Editing a minibinder against holo-[acyl-carrier-protein] synthase

The target is holo-[acyl-carrier-protein] synthase from Buchnera aphidicola subsp. Baizongia pistaciae: MSILGVGIDILSILRIKRIIKNKLGTKFSQKILSNYELNILPNCKQNYTKFLANRFSVKEAASKALGTGIRNGLKFSDLELHHDKNGKPYLKFLKQAKKMLQAMNTKSTHVSLSDEKLYVCAIVIFED

The starting design is a 92-residue minibinder: HEMTEEEAAEAKAKAEAMEAKLLKTIISIAEGQPGFEEDEDAKELVDMLKAGKLTNGTLQYLVMELMAELELSEEKEKEVTDALDAFLAVPQ

This is the structural model for those sequences.
């Protein structure tokens, strides 16, 4: 058993707020979020900002863990953040993202997220 | 395994060319905006883009943040988003 990749990302929530306040916020969300994630968006703007920040950060961490970034048209919308019944975060990998994990012979993925008022931090680890 | 070493090198060169085109597009638009020299946030974002060595995710984020800061016309916005989409579509 070995580590195939590790990715970490830290993100200022204030920078996400800047994008969301602008008309480009909807376009940014559509580029980052899967259809499932778009369907569960929070209604209030503060929860929406943190929702998007967490998902961008974990997907950035995942792309770093895959190596030199996006390959063969990998989209952030092909990654989905989910939580189990205990609230533990995990990622689902769809379409091209799933193919990339299979090509790496990934057997398990590990995700951790932490946030505060101003920052989100995400780590993703792939193991064989 | 569809891609040869030669095809991978070609794809990498195309990705680098598309990245350069994207960066030239957004930076030239930003520096051409009235008030750019007084906009410290926009200048910081341009400096980060010029420094290079960005993941595709970070590049996408910075380009979108800079566009949000600049409040571009729909024409300029489309020009940048088209270049961004073209860059992200290139296999690497």
């Amino acid at each position: 058993m070995s580590i195939l990749g590790v990715g970490i990302d830290i993100l200022s929530i204030l920078r996400i707020k800047r994008i969301i306040k602008n008309k480009l916020g909807t376009k940014f969300s559509q580029k980052i979020l899967s259809n499932y994630e778009l369907n569960i968006l929070p209604n209030c703007k503060q929860n929406y900002t943190k929702f998007l920040a967490n998902r961008f950060s974990v997907k950035e961490a995942a792309s770093k863990a895959l190596g030199t970034g996006i390959r063969n048209g990998l989209k952030f919308s092909d990654l989905e953040l989910h939580h189990d019944k205990n609230g533990k975060p995990y990622l689902k990998f769809l379409k091209q993202a799933k193919k990339m994990l299979q090509a790496m012979n990934t057997k398990s993925t590990h995700v951790s997220l932490s946030d505060e008022k101003l920052y989100v931090c995400a780590i993703v680890i792939f193991e064989d | 395994h569809e891609m040869t070493e030669e095809e991978a090198a070609e794809a990498k060169a195309k990705a680098e060319a598309m990245e350069a085109k994207l960066l030239k597009t957004i930076i030239s638009i930003a520096e051409g905006q009235p008030g750019f020299e007084e906009d410290e946030d926009a200048k910081e974002l341009v400096d980060m883009l010029k420094a290079g060595k960005l993941t595709n995710g970070t590049l996408q984020y910075l380009v979108m943040e800079l566009m949000a800061e600049l409040e571009l016309s729909e024409e300029k916005e489309k020009e940048v988003t088209d270049a961004l989409d073209a860059f992200l579509a290139v296999p690497q």

The target site combines hydrophobic residues, including L11, I19, L24, F28 and F56, with basic R15, R18, K23, K27 and K31, acidic D9 and E60, and a loop bearing I70 and R71. The binder meets it mainly through helix 3. All structures and binding effects here are computed, so they are plausible estimates and not measurements.

Each round edits the working design, the best one so far.

Problem 1. What does the binder loop edit T55N do to the starting design?

Solution. The predicted effect is negative. T55 hydrogen-bonds to target E60 and rests against target K64, whereas the variant cannot be placed reliably. Asparagine is also polar, but its amide may not reproduce the geometry of threonine's hydroxyl. T55 stays.

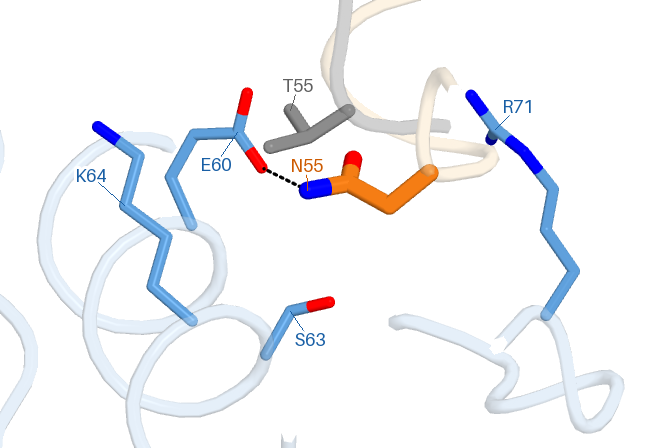
T55N is shown with target E60, S63, K64 and R71, with the old side chain gray, the new one orange and target residues blue. Each close-up shows one of several predicted models, with close polar atoms joined by dashes; the text follows the consensus of the predictions, so the two can differ.

Problem 2. How does M64Y, in binder helix 3, fare?

Solution. The variant is expected to be a stronger binder. Methionine contacts target F28, while tyrosine also reaches L24 and K27, probably because its broad ring covers more nonpolar surface. Binder N56 also gains a hydrogen bond to target R71. This becomes the working design.

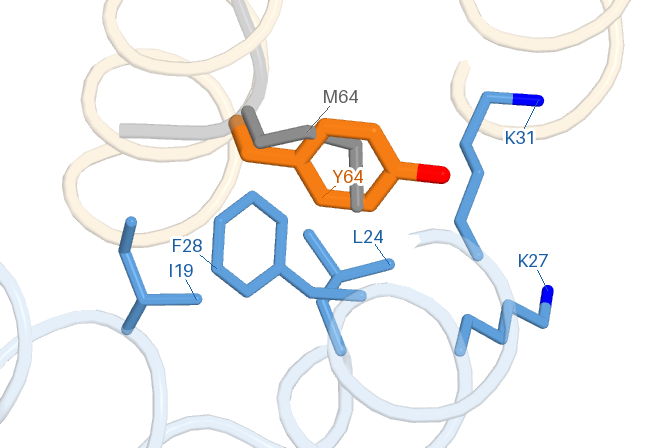
M64Y is shown with target I19, L24, K27, F28 and K31.

Problem 3. Back in the binder loop, what follows from T55Q?

Solution. The modelled interaction gets weaker. Threonine's hydrogen bond to target E60 gives way to an uncertain binding arrangement. Both amides tried here fall short, suggesting that a compact hydroxyl suits this spot, and T55 is retained.

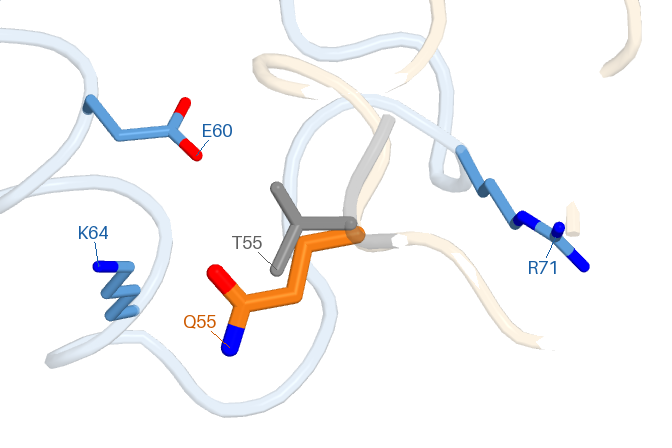
T55Q appears beside target E60, K64 and R71.

Problem 4. This round puts N56K at the start of binder helix 3. What happens?

Solution. The predicted effect is strongly negative. N56 lies against target R71 and hydrogen-bonds to it, but with lysine no dependable complex emerges. Repulsion between the positive side chains is a likely cause. The edit is dropped.

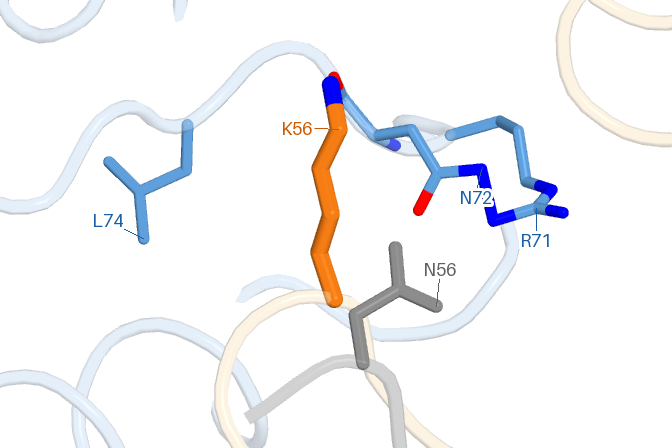
N56K is drawn with target R71, N72 and L74.

Problem 5. What comes of M67I, farther along binder helix 3?

Solution. Predicted binding is about the same. Either side chain sits against target L24, which seems to accept both hydrophobic shapes. Elsewhere, binder K53 and F87 gain contact with target I70 and R71 respectively, while binder E77 loses its salt bridge to target K23. The working design keeps M67.

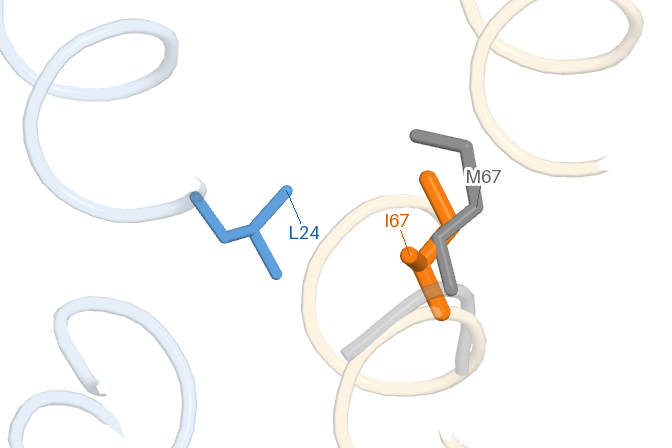
M67I is shown beside target L24.

Problem 6. How does the binder respond to Y64L in helix 3, together with L84V and A89G in helix 4?

Solution. It is expected to be a much weaker binder. Y64 covers target L24, K27 and F28, while binder L84 and A89 make no lasting target contact. The variant's placement is unreliable. Losing the ring may cost packing, and valine and glycine may destabilize helix 4, but these effects cannot be separated. None of the edits is kept.

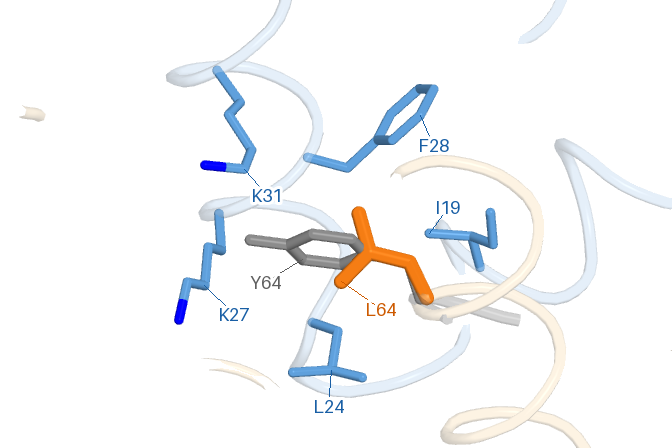
Y64L appears with target I19, L24, K27, F28 and K31.

Problem 7. What is the effect of T58Y, early in binder helix 3?

Solution. The modelled interaction gets much stronger. Threonine only grazes target E60. Tyrosine lies against target D9, L11, F56 and E60, and hydrogen-bonds to D9 and the backbone of I10, apparently filling space that threonine leaves empty. Binder N56 trades its hydrogen bond to target R71 for one to the I70 backbone, and binder E65 adds packing against target R18. Y58 joins the working design.

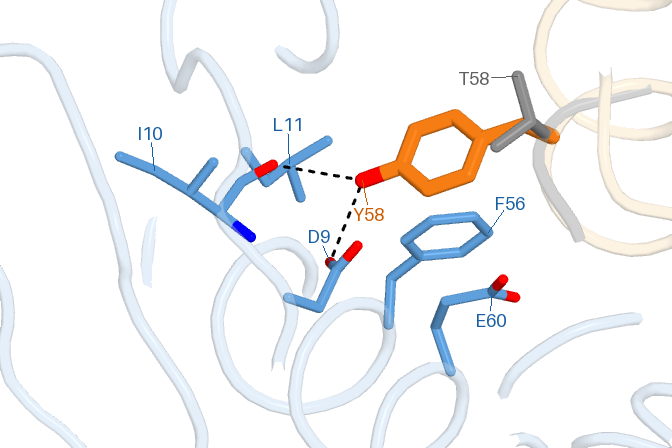
T58Y is shown with target D9, I10, L11, F56 and E60.

Problem 8. This round combines binder edits L62R in helix 3, E71F in a loop and E77L in helix 4. What results?

Solution. A much weaker binder is expected, and its position on the target is uncertain. Beforehand, L62 and E71 only brush target R15 and N22 respectively, but E77 forms salt bridges with target K23 and K27. Removing that acid and adding arginine near R15 could both be costly on so basic a surface, although no edit is tested alone. All are discarded.

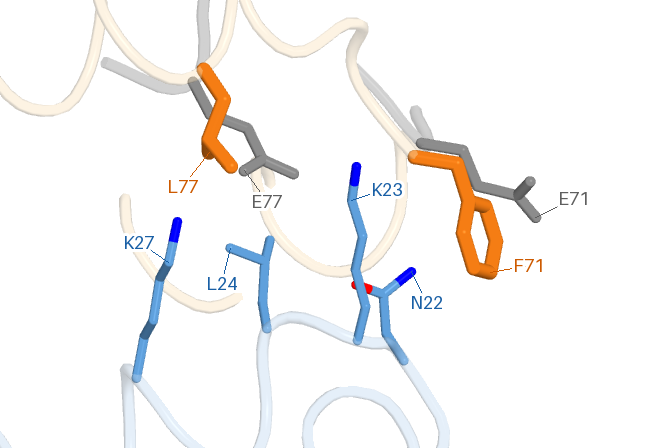
E77L and E71F are laid onto the earlier design's pose beside target N22, K23, L24 and K27.

Problem 9. G57A adds a methyl group to binder helix 3. What does it do?

Solution. The predicted effect is large and negative. Glycine lightly touches target F56, E60, I70 and F76. Alanine presses against F76, while binder N56 and Y58 lose their hydrogen bonds to the target backbone at I70 and I10. Alanine usually favors helices, but here it probably keeps the helix from seating closely. G57 stays.

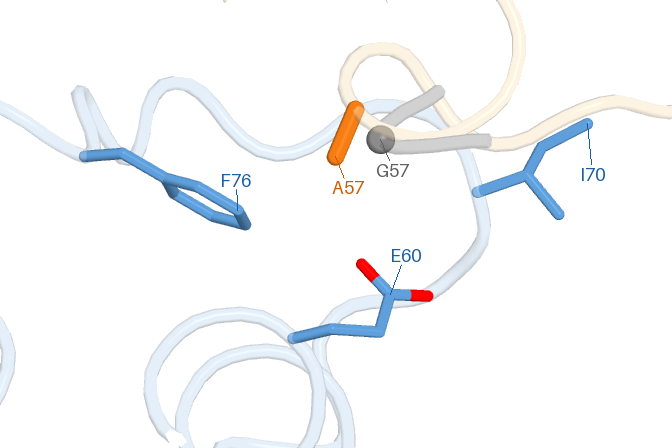
G57A is drawn with target E60, I70 and F76.

Problem 10. What happens with L45F and M48Y in binder helix 2, plus E74L in helix 4?

Solution. The modelled interaction gets far weaker. Positions 45 and 74 skim target R18 and K23 respectively, both before and after. Position 48 loses a faint contact with target R15, and binder E65 stops packing against target R18. These small shifts do not explain so large a drop. The working design is unchanged.

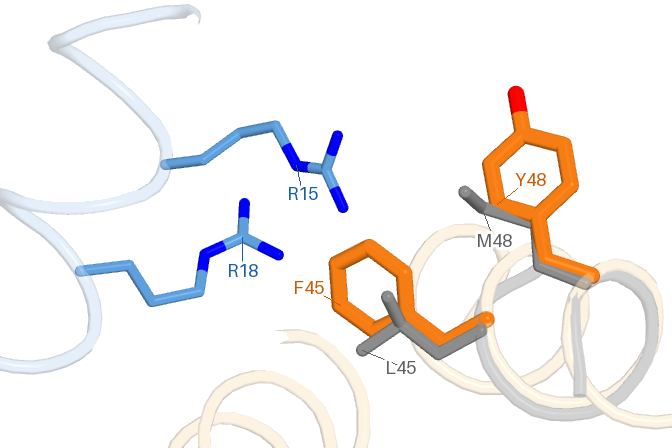
L45F and M48Y appear with target R15 and R18.

Problem 11. How do Q60D, Y64P and A68Y, all in binder helix 3, fare together?

Solution. Their predicted effect is strongly negative. In the working design, Q60 meets target K31, Y64 spans target L24, K27, F28 and K31, and the A68 backbone hydrogen-bonds to target N22. The variant has no trustworthy docked arrangement. Proline may disrupt the helix and tyrosine may crowd N22, but the cause is not isolated. The edits are set aside.

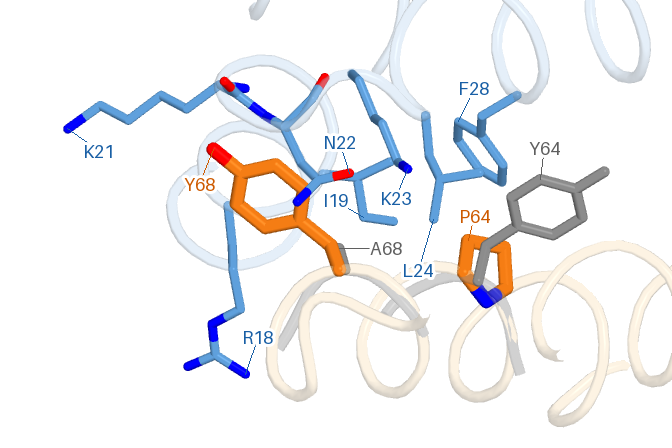
A68Y and Y64P are laid onto the earlier design's pose near target residues including I19, N22, L24 and F28.

Problem 12. What does Y58L do in binder helix 3?

Solution. This variant is expected to be a far weaker binder. Leucine keeps only a glancing contact with target E60, giving up tyrosine's packing and its hydrogen bonds to target D9 and I10. Binder Y61 also loses a hydrogen bond to the target I16 backbone. Hydrophobicity alone seems insufficient here, and Y58 remains.

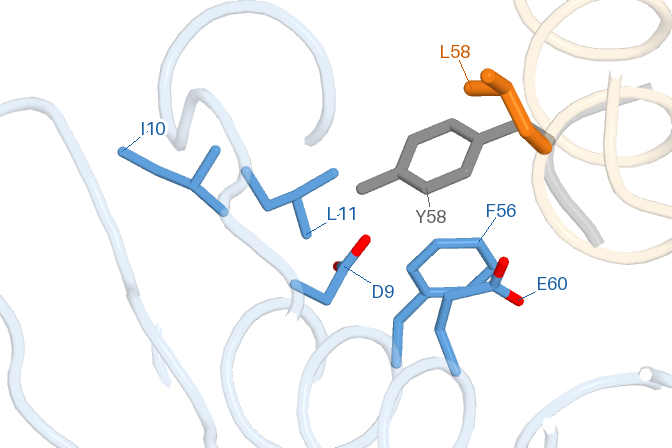
Y58L is shown with target D9, I10, L11, F56 and E60.

Problem 13. At the same binder position, what about Y58W?

Solution. The predicted effect is roughly neutral. Like tyrosine, tryptophan contacts target D9, L11, F56 and E60 and hydrogen-bonds to D9. The bond to the target I10 backbone disappears, as does binder Y64's contact with target K31. Set beside threonine and leucine, this suggests that an aromatic ring with a hydrogen-bond donor is what matters. The working design retains tyrosine.

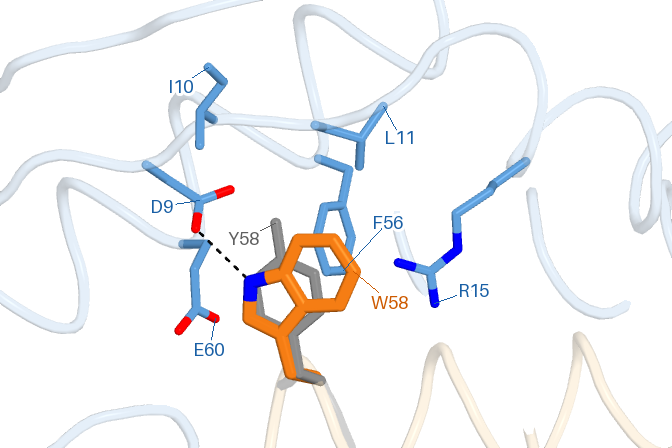
Y58W is drawn with target D9, I10, L11, R15, F56 and E60.

Problem 14. What follows from L72V, in the binder loop before helix 4?

Solution. The modelled interaction holds about steady. The L72 backbone hydrogen-bonds to target K23, whereas valine has no persistent target contact. Binder E69 gains a salt bridge with target R18, which may offset the loss. The edit is not carried forward.

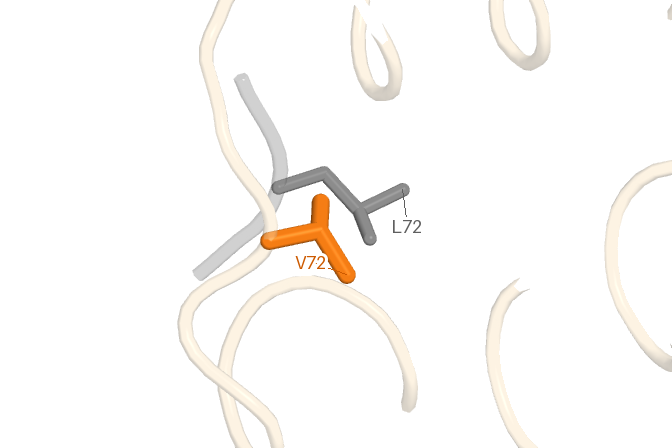
L72V is shown with no target residue close enough to draw.

Problem 15. This round joins Y61L and Y64F in binder helix 3 with L84I in helix 4. How does it turn out?

Solution. The predicted effect is positive. L61 keeps tyrosine's contacts with target R15, F28 and F56 but gives up L11, I16 and I19. F64 adds target I19 to that position's contacts, and binder Y58 now reaches target R15. Neither residue at binder position 84 steadily engages the target. A smaller residue at 61 may let the neighboring rings settle better, though credit belongs to the set. All three edits enter the working design.

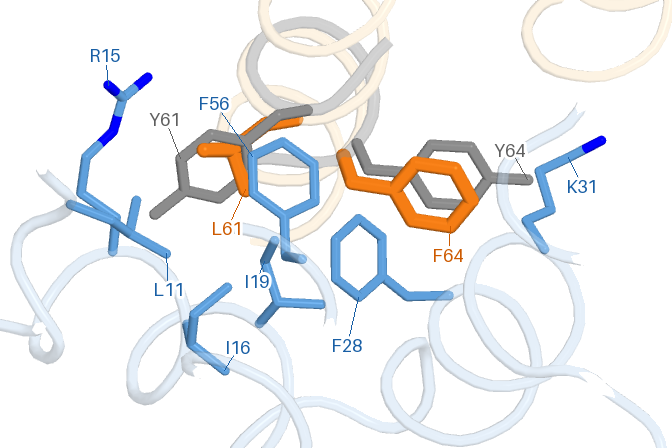
Y61L and Y64F appear with target L11, R15, I16, I19, F28, K31 and F56.

Problem 16. What happens when L62T in binder helix 3 accompanies the reversions F64Y in helix 3 and I84L in helix 4?

Solution. The modelled interaction gets stronger. Where leucine hardly reaches target R15, T62 hydrogen-bonds to it. Y64 contacts the same residues as F64, and L84 just brushes target K31. Binder T81 gains packing and a hydrogen bond with target K27, which loses its salt bridge to binder E77. The hydroxyl at 62 plausibly helps, but it is not tested alone. The edits are kept.

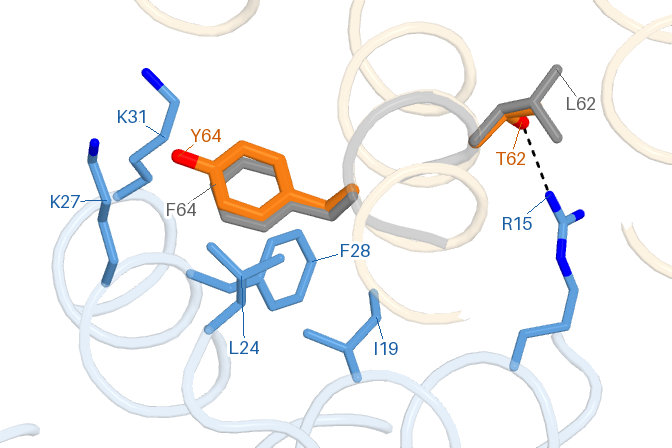
F64Y and L62T are shown with target R15, I19, L24, K27, F28 and K31.

The best design overall comes from round 16, carries T58Y, Y61L, L62T and M64Y, and is expected to be a much stronger binder than the start: HEMTEEEAAEAKAKAEAMEAKLLKTIISIAEGQPGFEEDEDAKELVDMLKAGKLTNGYLQLTVYELMAELELSEEKEKEVTDALDAFLAVPQ

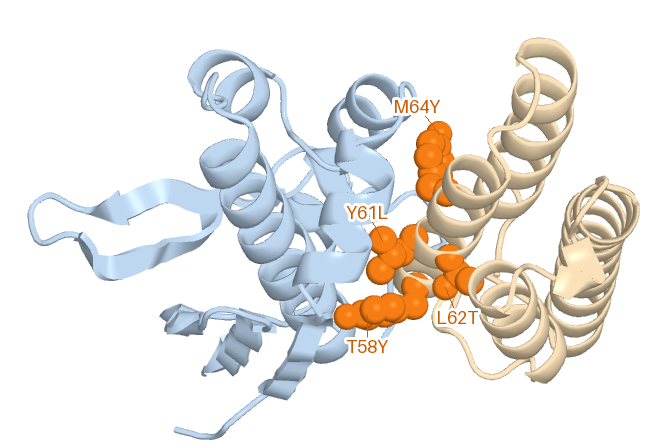
The final complex has the target in pale blue and the binder in pale orange, with side chains that differ from the start as orange spheres.

The predictions favor an interface carried by binder helix 3, with aromatic residues at 58 and 64. Position 58 suits tyrosine or tryptophan, which covers target L11 and F56 while hydrogen-bonding to D9. Position 64 suits tyrosine, and apparently phenylalanine, against target I19, L24 and F28. Between them, the favored combination has leucine at 61 against target F28 and F56, and threonine at 62 bonded to target R15.

Around this core, the predictions favor threonine at binder position 55 for target E60, asparagine at 56 for the target I70 loop, and glycine at 57 for a close approach. The best design also keeps acidic E65, E77 and D85 paired with the target's R15 and R18, K23, and K31 respectively. The predictions argue against amides at binder position 55, lysine at 56, even a methyl group at 57, and threonine or leucine at 58. Less certainly, since those edits come in groups, they discourage proline within helix 3 and making the binder more positive opposite the target's basic residues.